Student: The target is a bacterial putative pterin-4-alpha-carbinolamine dehydratase.

Target sequence: MAGHKLSEAELQEALSSLPGWQIKEGKLYKEYKFNSFPTALGWMVTVGVHAETMGHHPEWLNVYNTVRVNLVTHDIDNAISNLDVELAKKMEELAAQNWK

Starting minibinder sequence: GISKEELLELAEEIIDRLREIVEDPSLGVPVKMKRAIRGLIREAESTRRRLEEAPELDEEARDLIYAYGYAAANIGADVFGPEDRERFLERLNQ

Predicted complex (target, then binder):
Amino acid sequence: MAGHKLSEAELQEALSSLPGWQIKEGKLYKEYKFNSFPTALGWMVTVGVHAETMGHHPEWLNVYNTVRVNLVTHDIDNAISNLDVELAKKMEELAAQNWK
Amino acid sequence: GISKEELLELAEEIIDRLREIVEDPSLGVPVKMKRAIRGLIREAESTRRRLEEAPELDEEARDLIYAYGYAAANIGADVFGPEDRERFLERLNQ
């Protein structure tokens, strides 16, 4: 599944529907906080199943209950793509189901 | 806290739920998603064996089992509905 680089307008529209996400150092960024370490891991594992299904994976760092997410598409010269936005939306959907 | 025996039973329950999702063709789970879930099942089975072989409660294995439980609950919500998710999560929080 190939990603398409988003225009500035498309990216701003996507951000309007992604609460708490921002552009940081050229990547789509959010920090999530969960109630516990197992909860954060459970969320990451669930996201991982969906990421593998779509063939697009995040750059992320987990420290205890915190997950810092960076989304970017290397195949299009490290730009933000429709796949990055799609994965971010799935992350939001799953976080709303998990305890924070 | 949860005992080792209780945690092993929970691990088996989580694995059985994930297998049910993968193995029932009537649930309509996409093939690529089934493949990803089978990967998760293998990791959960490895973690259960680690927990079973440890002489005392292995805290890392415990945390992983809970993580797999939350993942199974959330994956299951897409398949079985949100009420099933809540019932399953109640067991994890005991």

Tutor: Every structure and change in binding here is a prediction, not a measurement.

Student: Should I prioritize M33S when choosing which binders to make?

Tutor: No, deprioritize it; predicted binding falls. The binder's M33, in helix 2, rests against the target's V49 and T53. Serine is short and polar, so it probably cannot supply that nonpolar contact, though the variant has no reliable pose to inspect. The starting design remains the incumbent.

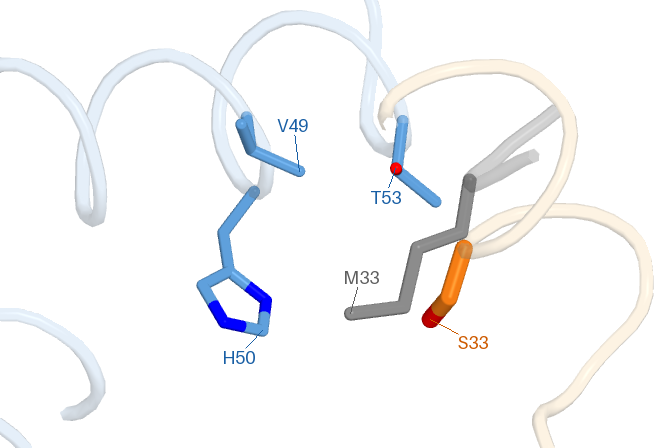
M33S is shown near target V49, H50 and T53, with the old side chain gray, the new one orange and target residues blue. Throughout, dashed lines are the polar contacts of just the one model drawn; only those that persist from model to model count as bonds in the text.

Student: Tell me whether A67Q with N74Y leaves binding better or worse than the incumbent's.

Tutor: Worse, by prediction. In binder helix 3, A67 sits against target L41, while N74 only grazes target T46 and Q97. Both replacements are larger and may crowd the interface, but no dependable pose emerges, and neither mutation can be blamed alone.

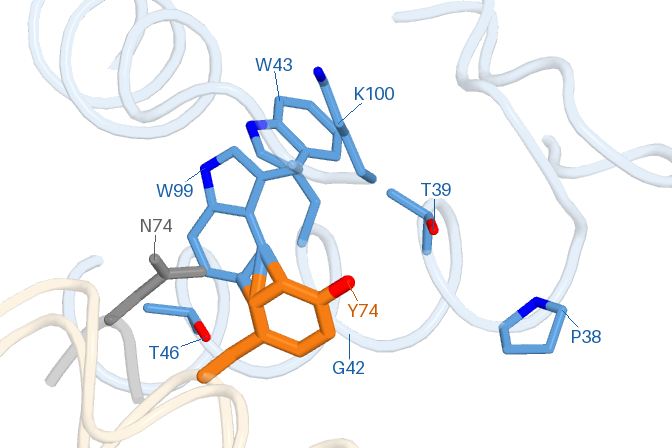
N74Y is shown with target residues including T39, G42, T46 and W99.

Student: Could I75V give the binder a tighter hold on the target?

Tutor: No, the modelled hold stays similar. I75 in helix 3 touches target V49, and valine, one carbon smaller, does too. That carbon seems to matter little, and the incumbent keeps I75.

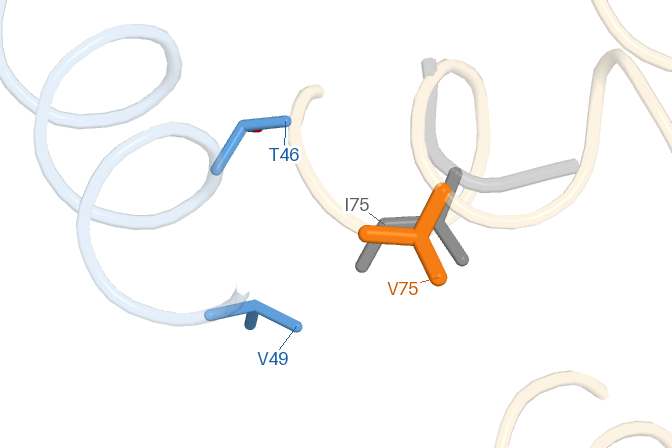
I75V is shown beside target T46 and V49.

Student: What's the binding verdict on L64K?

Tutor: Favorable: much stronger predicted binding, making this the incumbent. Leucine and lysine at this helix 3 position both merely brush target L41, while binder Y68 gains a contact with target V45. Lysine may suit a partly exposed edge and let the helix settle differently, but the contacts hardly explain so large a gain.

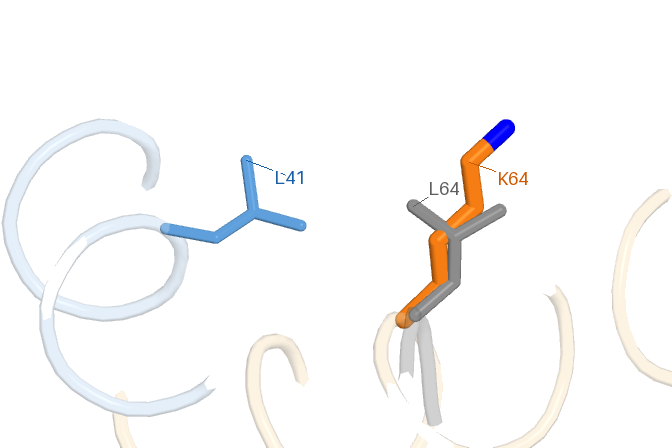
L64K is shown beside target L41.

Student: Can you tell me how binding shifts, if at all, with K64F?

Tutor: It shifts sharply downward in the prediction, so K64 stays. Phenylalanine presses against target L41, which lysine only skims, so more contact is not automatically better. With both leucine and phenylalanine trailing lysine, this position seems to prefer a flexible, charged side chain to a hydrophobic one.

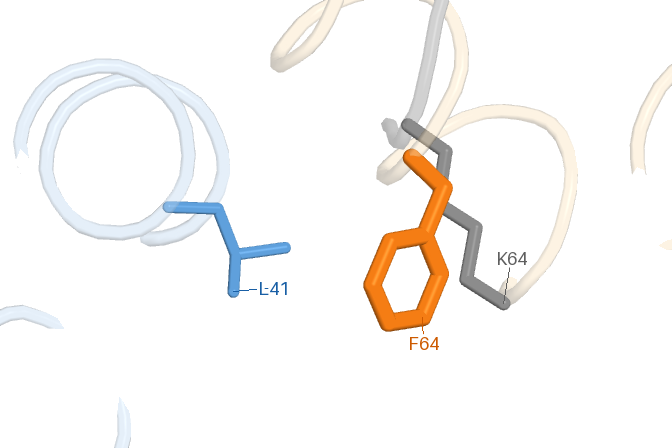
K64F is shown beside target L41.

Student: Should I prioritize the variant with Y70K and N74L?

Tutor: No, expected binding falls steeply. In helix 3, Y70 lies against target T39 and W99, whereas lysine makes only glancing contacts there. L74 keeps asparagine's contact with target W99 and adds T46, L94 and Q97. Elsewhere, binder Y66 reaches target P38, but binder Y68 and I75 lose their packing. Losing the aromatic ring may outweigh the gains, though this pair cannot establish that.

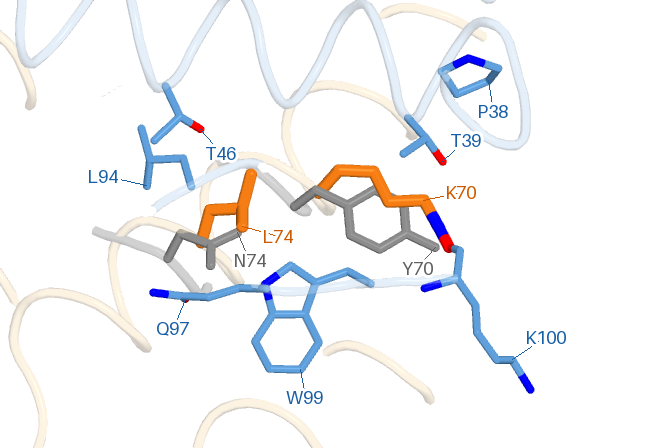
Y70K and N74L are shown with target residues including T39, T46, L94, Q97 and W99.

Student: Does Y70T alone leave binding better or worse than the incumbent's?

Tutor: Far worse, as computed. Threonine still touches target W99 but trades T39 for G42. Binder N74 moves from target W99 to T46, and binder M33 loses target V49. A short, branched side chain probably cannot span the surface that tyrosine covers.

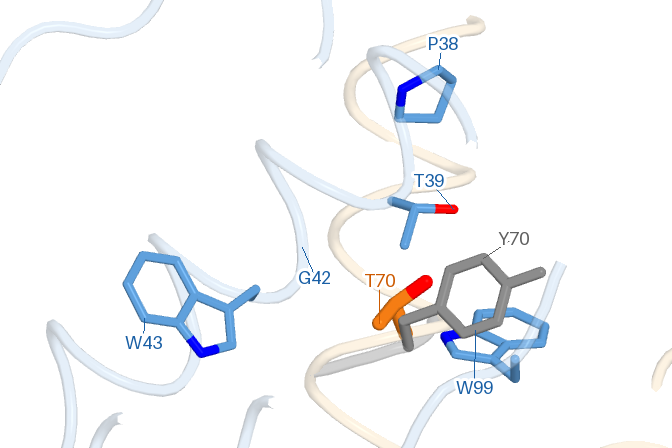
Y70T is shown among target P38, T39, G42, W43 and W99.

Student: Could Y70M give a tighter hold?

Tutor: No, the predicted hold is looser. Methionine meets the same target residues as tyrosine, T39 and W99, so the contacts alone don't explain the loss. It costs less than threonine, suggesting that a long nonpolar chain partly substitutes for a flat ring. Y70 stays.

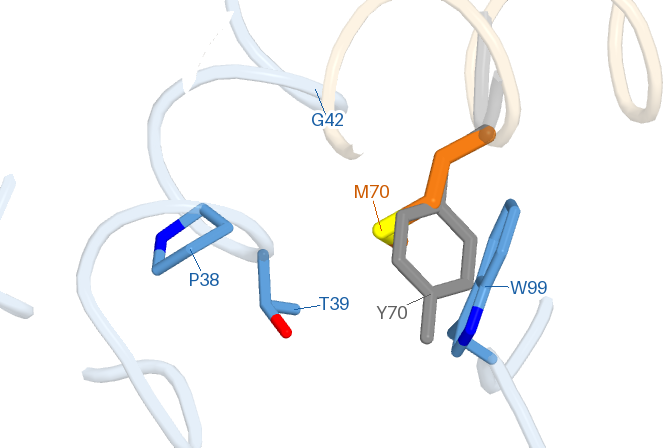
Y70M is shown among target P38, T39, G42 and W99.

Student: What's the verdict on N74D with R85F?

Tutor: Unfavorable: much weaker modelled binding. D74 retains the contact with target W99, adds T46 and hydrogen-bonds to Q97. In helix 4, however, R85 loses its hydrogen bond to the backbone of target N98, and phenylalanine finds no lasting partner. Binder I75 also loses target V49. Either the missing arginine or a partly buried negative charge could be responsible.

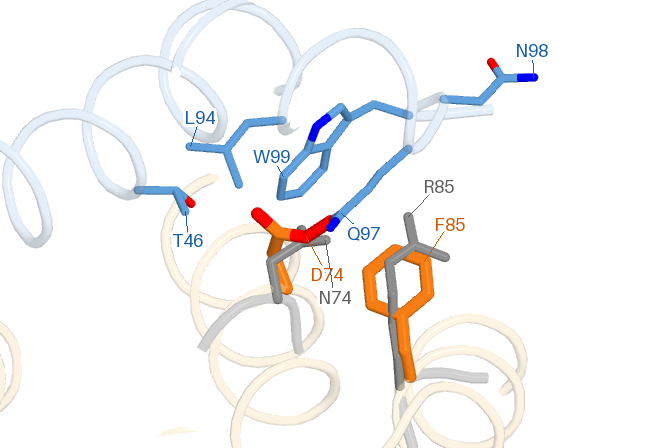
N74D and R85F are shown with target T46, L94, Q97, N98 and W99.

Student: How does binding shift, if at all, with A36I?

Tutor: It is predicted to shift far downward. A36 in helix 2 nestles against target V49 and E52, and the isoleucine variant cannot be placed with confidence. Alanine lets helices approach closely, and a branched side chain probably holds them apart.

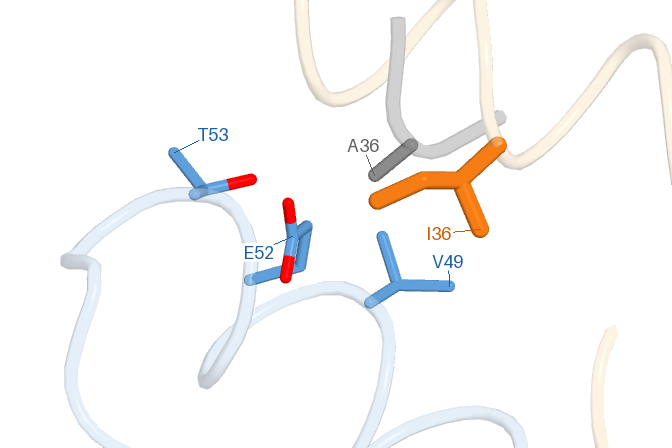
A36I is shown near target V49, E52 and T53.

Student: Should A67L be a priority to make?

Tutor: No, computed binding falls heavily. A67 in helix 3 touches target L41, and leucine leaves no trustworthy pose. Leucine is chemically suited to a nonpolar neighbor, so size is the likelier problem. That also fits the earlier variant containing A67Q.

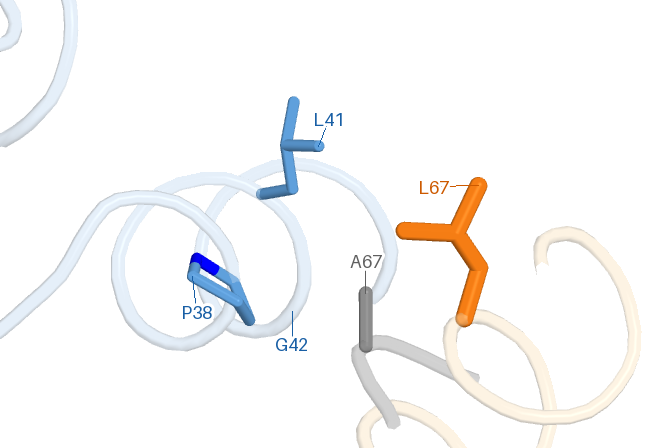
A67L is shown near target P38, L41 and G42.

Student: Tell me whether A71I binds better or worse than the incumbent.

Tutor: Far worse, in the prediction. A71, a turn along helix 3 from A67, fits against target V45 and T46. With isoleucine the binding arrangement becomes uncertain, suggesting another spot with room for little more than a methyl group.

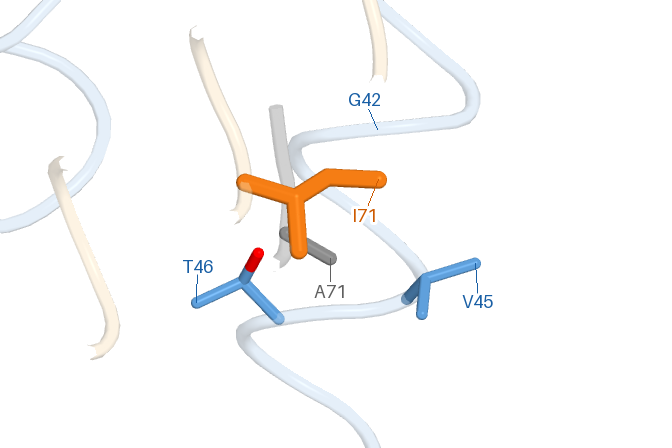
A71I is shown near target G42, V45 and T46.

Student: Could K32R with D78E tighten the hold?

Tutor: Yes, a tighter hold is predicted, and both join K64 in the incumbent. In helix 2, R32 keeps lysine's contact with target T53 and adds a hydrogen bond to its backbone. In helix 3, D78 has no steady partner, while the longer E78 hydrogen-bonds to target H50. Binder Y66 gains target P38 as binder I75 loses V49. Extra reach plausibly helps both polar groups, but the credit cannot be divided.

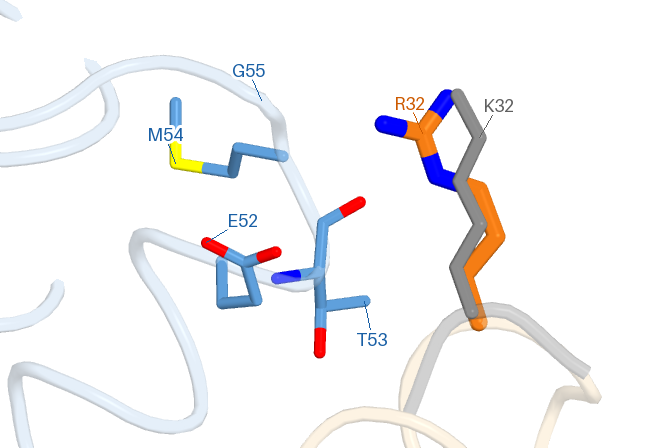
K32R is shown with target E52, T53, M54 and G55.

Student: What's the binding verdict on I37W with R85S?

Tutor: Unfavorable: far weaker expected binding. In helix 2, tryptophan leans on target V49, which I37 scarcely reaches. In helix 4, serine gives up arginine's packing and backbone hydrogen bond with target N98. Binder M33 loses target V49 and binder Y68 loses V45, although N74 gains target T46 and E78 pairs with target K90, near the like-charged E93. Tryptophan may displace its neighbors, or losing R85 may be the main cost.

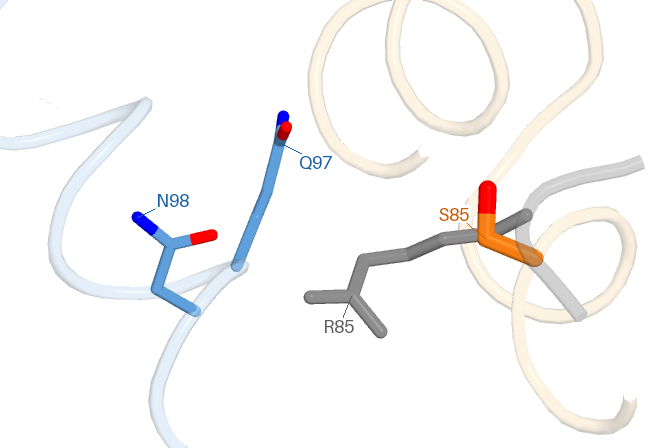
R85S is shown beside target Q97 and N98.

Student: Can you tell me how binding shifts, if at all, with N74S?

Tutor: It shifts upward in the prediction, and S74 enters the incumbent. Serine keeps this helix 3 position's contact with target W99, adds T46 and hydrogen-bonds to Q97. Binder M33 also gains target H50, and binder E78 forms a salt bridge with target K90. A small, neutral hydroxyl seems to fit well. Tyrosine, leucine and aspartate appear here only alongside other mutations, so their own effects remain unknown.

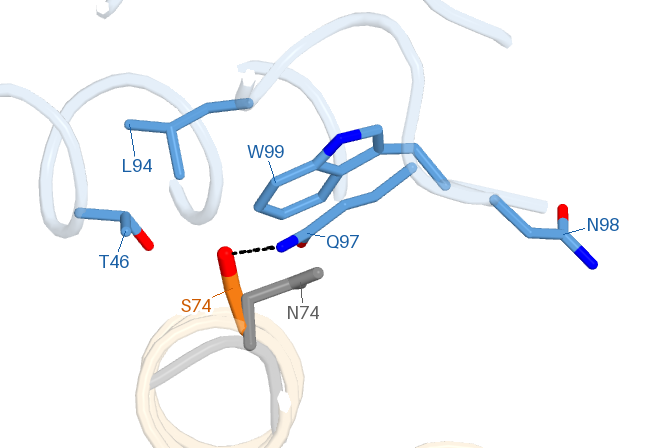
N74S is shown among target T46, L94, Q97, N98 and W99.

Student: Should I prioritize A67V with A71N?

Tutor: No, predicted binding drops greatly. In the incumbent's helix 3, A67 meets target P38 and L41, and A71 meets target V45. The variant has no convincing pose. Its mutations cannot be separated, but crowding would agree with the results for A67L and A71I.

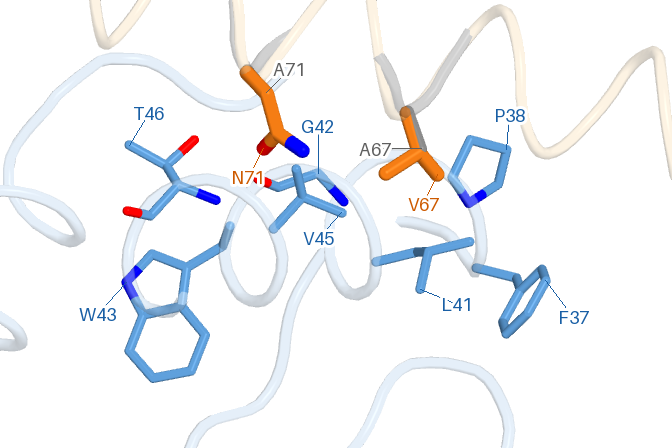
A67V and A71N are laid onto the earlier design's pose, near target residues including P38, L41, G42, V45 and T46.

Student: Which design comes out best overall?

Tutor: The one carrying K32R, L64K, N74S and D78E, with a confidently modelled interface and far better predicted binding than the start.

Final sequence: GISKEELLELAEEIIDRLREIVEDPSLGVPVRMKRAIRGLIREAESTRRRLEEAPELDEEARDKIYAYGYAAASIGAEVFGPEDRERFLERLNQ

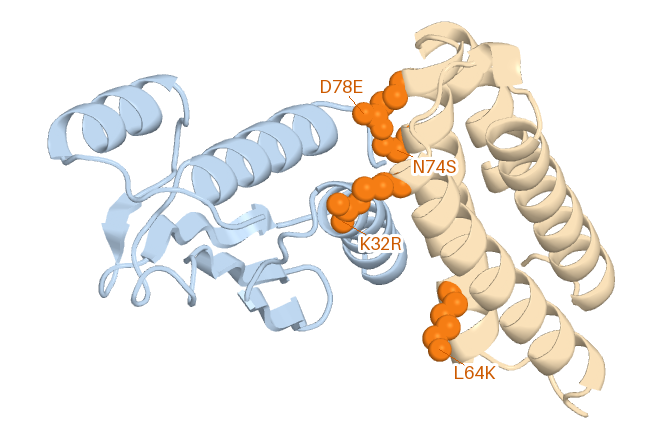
The final complex is shown with the target pale blue, the binder pale orange and side chains that differ from the start as orange spheres.

Student: What does this target want from a binder?

Tutor: The predictions favor a close fit along the target's helical surface from P38 to T53. On the binder, that means small alanines at 36, 67 and 71, a long nonpolar methionine at 33, and an aromatic tyrosine at 70 against target T39 and W99.

Around that core, they favor polar side chains: lysine at 64, serine at 74 bonding to target Q97, and, as a pair, arginine at 32 and glutamate at 78, reaching target T53, H50 and K90. Arginine at 85 looks worth keeping for its bond to the target's N98 backbone, though it is never changed alone. Position 75 accepts isoleucine or valine.

They disfavor enlarging those alanines, shortening M33, replacing the ring of Y70 or putting a large hydrophobic residue at 64, even when it adds contact.